The target is a cold-shock protein from unclassified Acidobacteriota, or possibly one domain of it.

Target sequence: MNATIQQMHRDRGTGSLIGEDGKTYTFRRNAVRDGWFHDLSEGATVTFDAAEPHEKLEAVRVRLVRP

Starting nanobody, numbered sequentially along the chain: QVQLQESGGGLVQAGGSLRLSCAASGSISHKNMRTWYRQAPGKQREWVATMFSNGKKIYASSVEGRFTLSRDNAKNTVYLQMNSLKPEDTAVYYCNLVQGEDSYWGQGTQVTVSS

In silico complex, binder last:
């Protein structure tokens, strides 16, 4: 699913993103793939998968989409 | 495919307002993200705001409270209302559309804010 990074909480090693479904997901540093957590910034386009259970609204396999 | 055309840029005094348009034509999915970016000379491209297909909107902290997204679905057009403009808002504004694995860009529209 495509998403936009909403916030980065670098002090906690977490972030939030909004998916194409309009829902807000959280992710941890270790969910980032093919790149580094520190390379993500507010407004970046990423792809992600919703982690099970889906009601937790947690993102995994977060990948930066480069322009 | 998809083509994007930005319009509405121009020269404006500080404190003034402009409305940018991003018109999309072609095969547009119901699931898409429409994003405004801006780039000032010698700077990296900066995210401004994103409209999601369900109508949710998010803004960069530097523009929140001053800029407002809206859309006209019949025209496949997203608008950026820019109020209380500052000289630091001077840039070329680009529209981007992401759907599935595809990313489309317009040519940009110049916004110049004089003090």

All the structures and binding outcomes here came from computation, and none was measured.

The first mutant changed lysine 56 to tyrosine in the binder's CDR2, and predicted affinity fell. The lysine had lain against the target's Ile18 and Gly22, with hydrogen bonds to Thr24 and the Gly22 backbone. Tyrosine kept only a contact with Gly22, so the stiff ring probably could not follow the flexible lysine to its partners. A new contact between binder Trp105 and target Pro67 did not compensate.

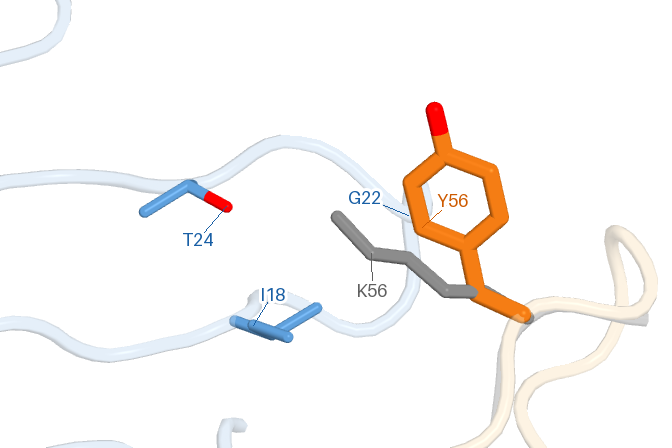
Lysine 56 to tyrosine near Ile18, Gly22 and Thr24, with the old side chain gray, the new one orange and target residues blue. Throughout, dashed lines are the polar contacts of just the one model drawn; a bond that most other predictions lack is treated as absent in the text.

Changing methionine 33 to serine in CDR1 was expected to hurt badly. Methionine had reached across the target's Asn2, Ala3 and Glu20, and with serine the model could not place the binder reliably. Such a short side chain presumably left that space unfilled.

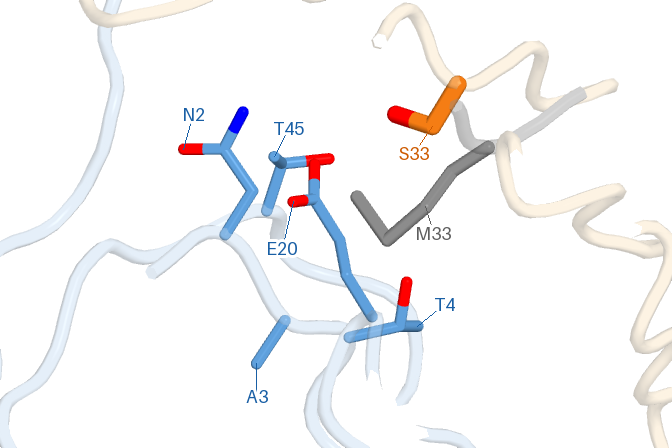
Methionine 33 to serine, with target Asn2, Ala3 and Glu20.

With threonine 50 to valine in CDR2, predicted affinity dropped sharply. The threonine had only grazed target Thr4, yet the mutant had no dependable bound arrangement. That faint contact does not explain the loss. Valine is nearly the same shape, so the missing hydroxyl may have mattered.

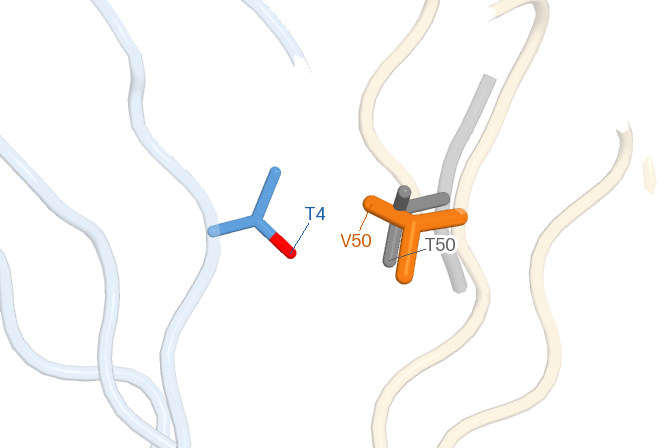
Threonine 50 to valine beside target Thr4.

Glycine 100 to alanine, in CDR3, was predicted to be harmless. The hydrogen bond to target Asn2 came from the binder's backbone and survived the added methyl group. Binder Asn54 also gained a contact and hydrogen bond with target Gly22, but there was no net benefit and the starting design remained the incumbent.

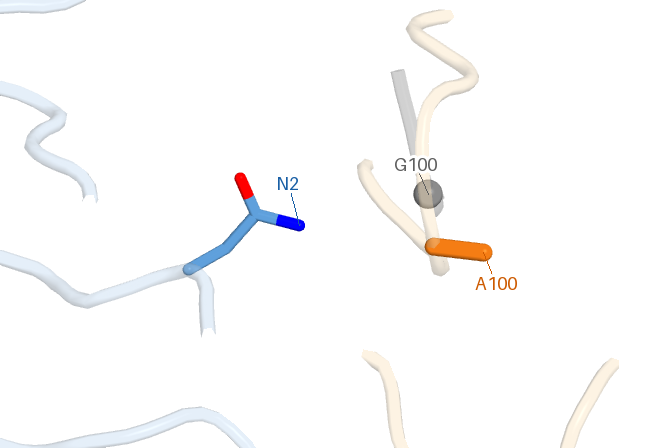
Glycine 100 to alanine beside target Asn2.

Next came isoleucine 58 to leucine in CDR2, which was expected to help. Isoleucine had rested on the target's Thr4 and Ile18, and leucine held both while extending to Gln6. Binder Ser61 also picked up a hydrogen bond to target Glu42. Branching farther from the backbone seemed to suit these strand residues better, and this mutant became the incumbent.

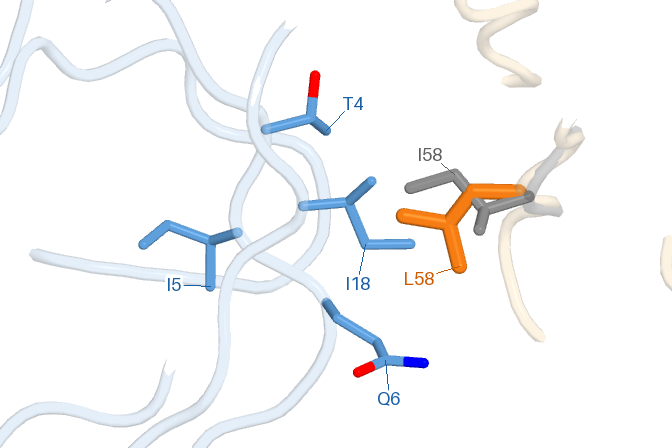
Isoleucine 58 to leucine, with target Thr4, Gln6 and Ile18.

Lysine 31 to aspartate in CDR1 left predicted affinity about where it was. Lysine had touched target Glu20, while aspartate touched both Glu20 and Asp21, and the backbone of binder Gly100 gained a hydrogen bond to Glu20. Since reversing the charge beside an acidic loop made so little difference, the positive charge was probably not important. The incumbent stayed.

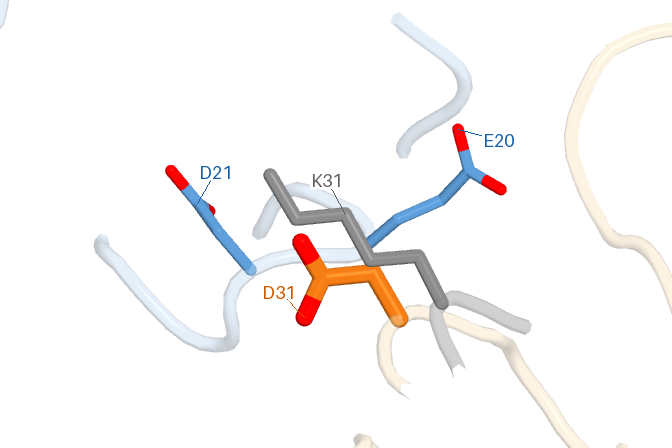
Lysine 31 to aspartate, with target Glu20 and Asp21.

Methionine 33 to arginine made the binder far less likely to bind, by the model. No credible complex remained in place of methionine's contacts with the target's Asn2, Ala3 and Glu20. Arginine has length and could in principle pair with Glu20, but its bulky charged tip apparently did not fit here.

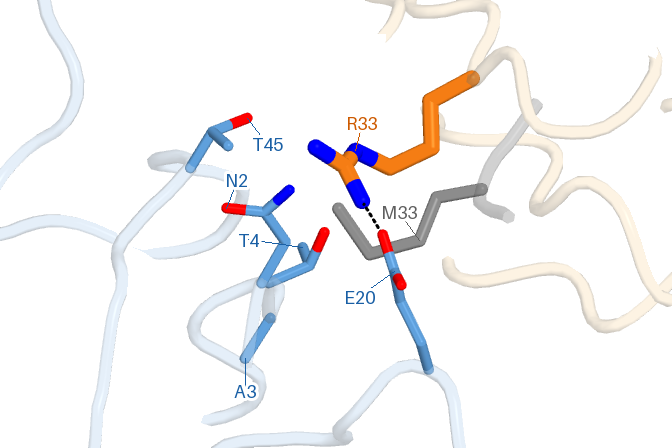
Methionine 33 to arginine, with target Asn2, Ala3 and Glu20.

For phenylalanine 52 to isoleucine, in CDR2, the prediction was a steep loss of affinity. The ring had covered the target's Thr4, Ile18 and Gly19, and without it the model found no convincing way to dock. Glycine leaves the target's backbone exposed, and a flat ring likely lies on such a surface better than a branched chain does.

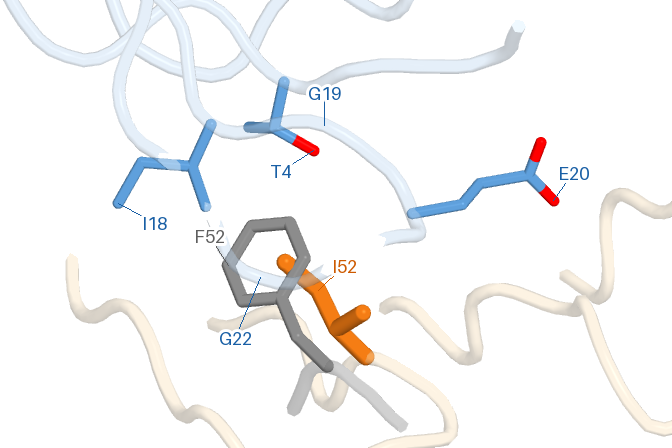
Phenylalanine 52 to isoleucine, with target Thr4, Ile18 and Gly19.

Lysine 31 to isoleucine was predicted to be very harmful. Unlike lysine, isoleucine made no lasting contact with target Glu20 or any other target residue. Binder Asn32 took up a contact and hydrogen bond with Glu20, while binder Ser61 lost a hydrogen bond to target Glu42. A branched, nonpolar side chain may have been a poor neighbour for the charged loop and shifted the fit.

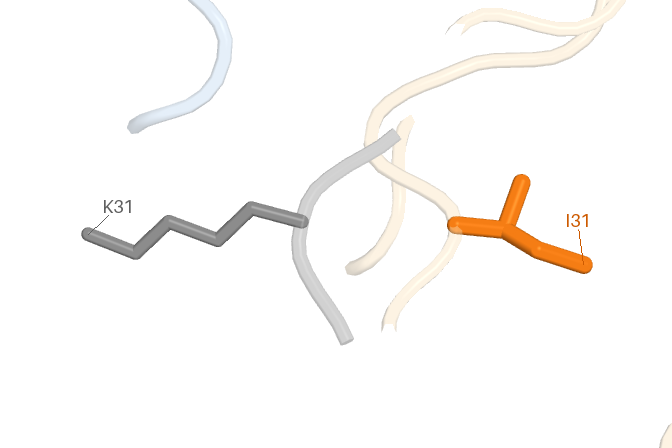
Lysine 31 to isoleucine, with the old binder laid onto the new pose and no target residue close enough to draw.

At the same position, lysine 31 to glutamine made no real difference to predicted binding. Like aspartate, it met the target's Glu20 and Asp21, and binder Gly100 bonded to Glu20. Against that, binder Phe52 lost touch with target Gly19, and binder Ser61 lost its bonds to target Glu42. Position 31 seemed to want polarity rather than a particular charge, and the incumbent kept its lysine.

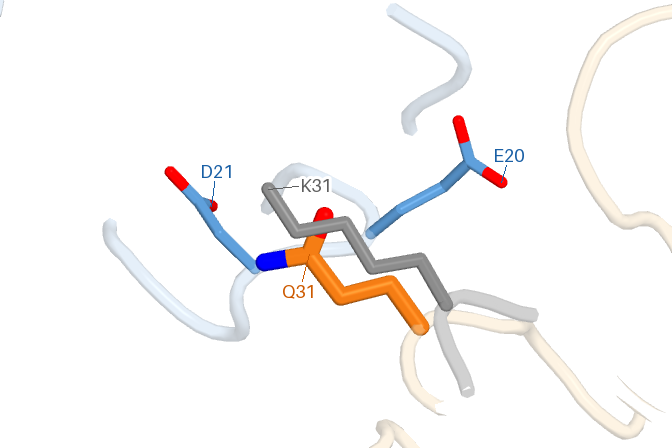
Lysine 31 to glutamine, with target Glu20 and Asp21.

Predicted affinity rose with lysine 57 to threonine in CDR2. Neither residue made a persistent contact with the target, so the effect was probably indirect. Binder Phe52 now reached target Gly22, and binder Ser53 formed a backbone-to-backbone hydrogen bond with target Glu20, although binder Ser61 let go of target Glu42. Threonine favors extended strands and may have steadied CDR2. This mutant, still carrying Leu58, became the incumbent.

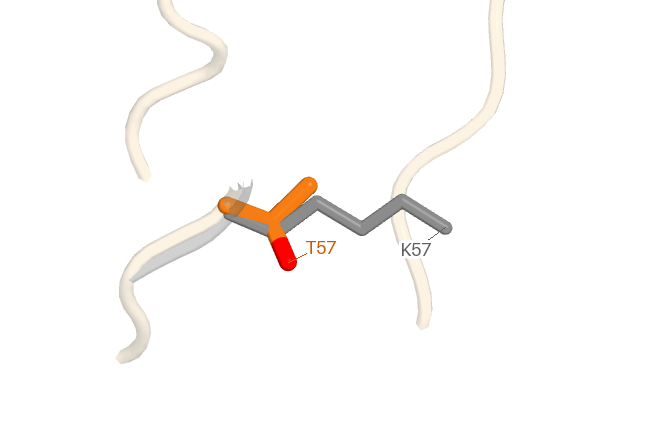
Lysine 57 to threonine, with no target residue close enough to draw.

Phenylalanine 52 to methionine was expected to do serious harm. In the incumbent the ring spanned the target's Thr4, Ile18, Gly19 and Gly22, whereas methionine gave no trustworthy complex. It is hydrophobic and fairly large, so what it lacked was probably the broad, rigid face.

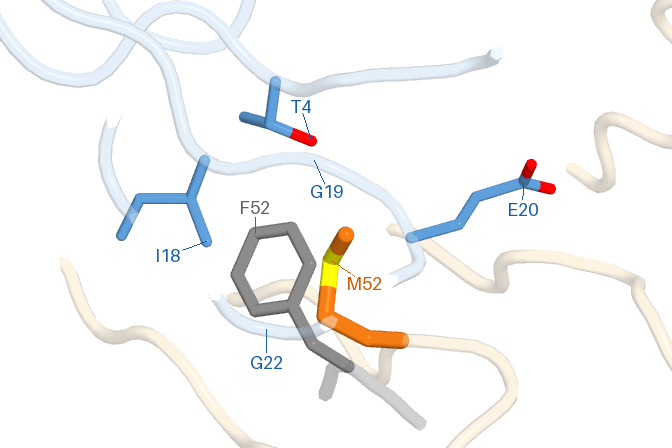
Phenylalanine 52 to methionine, with target Thr4, Ile18, Gly19 and Gly22.

Swapping threonine 50 to histidine sent predicted affinity far down. The light brush against target Thr4 gave way to a binder the model could not confidently position. The contacts again say little, but taken with valine, the result suggested a need for both small size and a hydroxyl, perhaps to support the binder's own structure.

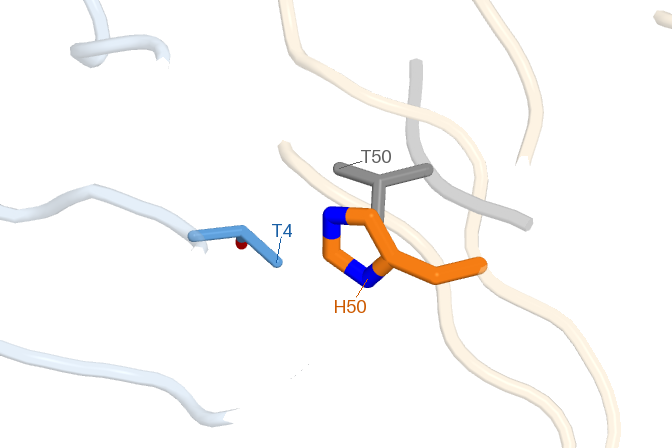
Threonine 50 to histidine beside target Thr4.

Methionine 33 to leucine was predicted to be strongly harmful. Leucine still touched the target's Asn2, Ala3 and Glu20, but binder Phe52 lost target Gly22, and binder Ser53 lost its backbone-to-backbone bond with Glu20. The shorter, forked side chain may have seated the binder differently at CDR2's expense. Reaching the same residues did not guarantee the same fit.

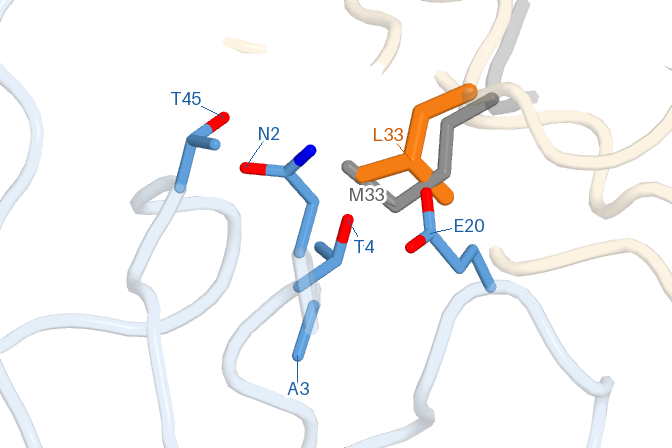
Methionine 33 to leucine, with target Asn2, Ala3 and Glu20.

Valine 98 to leucine in CDR3 made binding more likely, by the model. Both side chains leaned on target Asn2, and the new contacts appeared elsewhere: binder Lys56 with target Gly22, binder Leu58 with target Thr4, and a backbone hydrogen bond from binder Ser61 to target Glu42. The extra reach may have let the whole face settle more snugly. Leu98 joined Thr57 and Leu58 in the new incumbent.

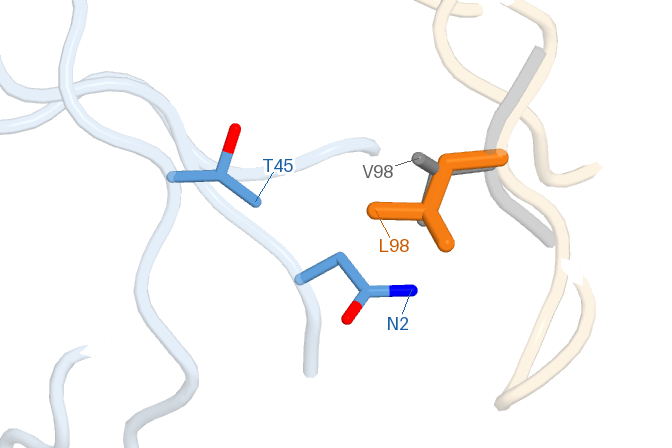
Valine 98 to leucine, with target Asn2 and Thr45.

When the mutation was leucine 58 to histidine, predicted affinity fell a long way. Histidine kept the target's Gln6 and Ile18 and made a hydrogen bond to Glu42, but it gave up Thr4, and binder Ser61 lost its own bonds to Glu42. The new bond looked like a poor trade for a nonpolar side chain covering the strands.

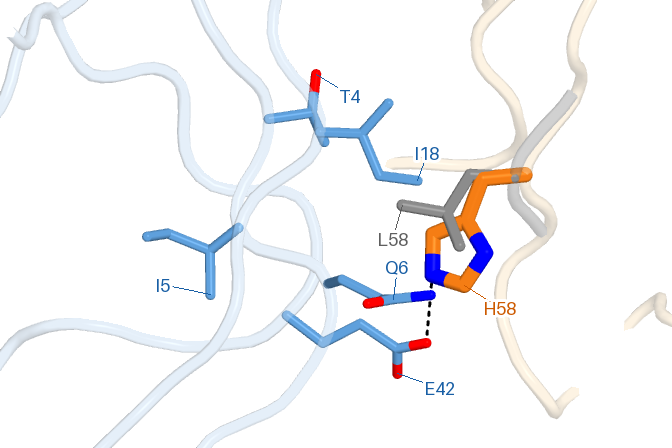
Leucine 58 to histidine, with target Thr4, Gln6, Ile18 and Glu42.

Methionine 33 to asparagine was expected to hurt severely. Where methionine had bridged the target's Asn2, Ala3 and Glu20, the short amide yielded no reliable binding geometry. Together with serine, arginine and leucine, this pointed to a site that needs a long, unbranched, uncharged side chain.

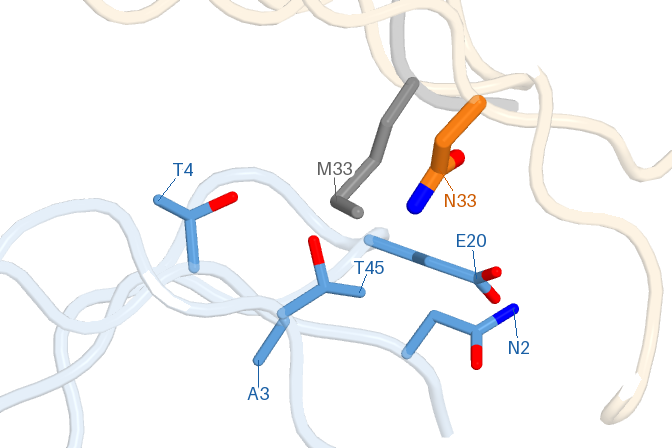
Methionine 33 to asparagine, with target Asn2, Ala3 and Glu20.

Serine 103 to isoleucine, in CDR3, lowered predicted affinity. Serine had just skimmed target Arg66, and isoleucine skimmed Val65, Arg66 and Pro67 without settling against any of them. It probably added hydrophobic surface at the rim that the target could not bury.

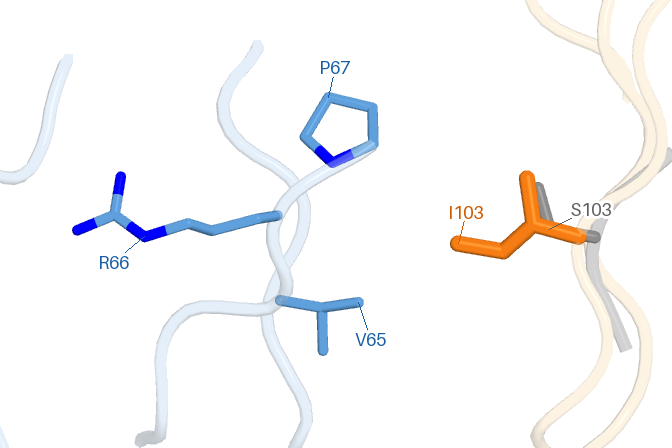
Serine 103 to isoleucine, with target Val65, Arg66 and Pro67.

Phenylalanine 52 to valine left the binder much less likely to bind, by the model. Valine retained target Ile18 and touched Glu20, but lost Thr4, Gly19 and Gly22. As with isoleucine and methionine, a nonpolar side chain without the ring seemed unable to cover the patch.

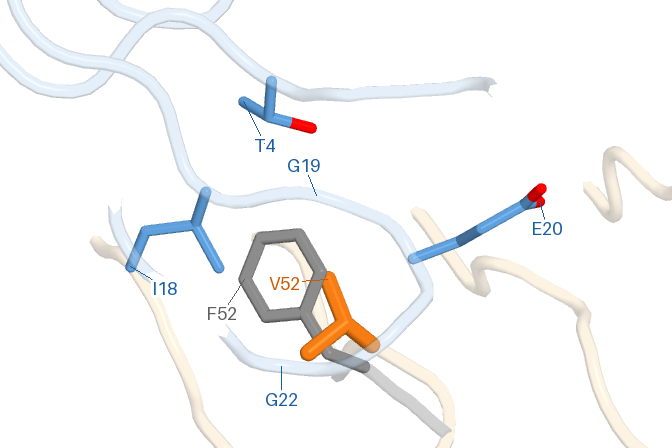
Phenylalanine 52 to valine, with target Thr4, Ile18, Gly19, Glu20 and Gly22.

The best design overall combined isoleucine 58 to leucine, lysine 57 to threonine and valine 98 to leucine. Its predicted binding was far better than the starting nanobody's, and its modelled interface was confident.

Final sequence: QVQLQESGGGLVQAGGSLRLSCAASGSISHKNMRTWYRQAPGKQREWVATMFSNGKTLYASSVEGRFTLSRDNAKNTVYLQMNSLKPEDTAVYYCNLLQGEDSYWGQGTQVTVSS

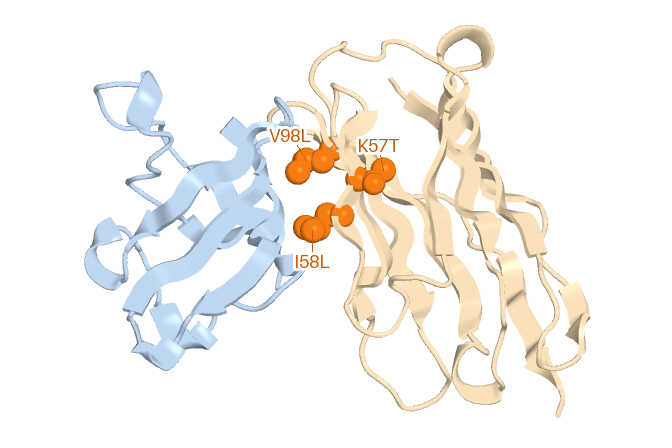
The final complex, with the target pale blue, the binder pale orange and side chains that differ from the start as orange spheres.

For this target, the predictions favor closely fitted nonpolar side chains over the strands around its Asn2, Thr4 and Ile18. On the binder, that means a slender methionine at 33, a flat aromatic ring at 52, and leucines at 58 and 98. Around them, the model prefers Lys56 reaching target Thr24, threonines at binder positions 50 and 57, and a polar residue at binder position 31 beside the target's acidic loop. Glycine and alanine serve equally at binder position 100, where the backbone makes the bond.

The final model also has binder Trp47 against the target's Thr4, Glu42 and Gly43, binder Ser53 bonded to target Glu20, and binder Ser61 bonded to target Glu42. Target Arg66 meets the binder's Tyr37, Asn96 and Trp105, with the like charge of binder Arg45 close by. None of those binder positions was mutated, so their preferences are unknown.

The predictions argue against replacing the binder's Met33, Thr50 or Phe52, even with similar residues. They also disfavor tyrosine at 56, histidine at 58, and isoleucine at 31 or 103, where it would face charged target residues with little to bury it.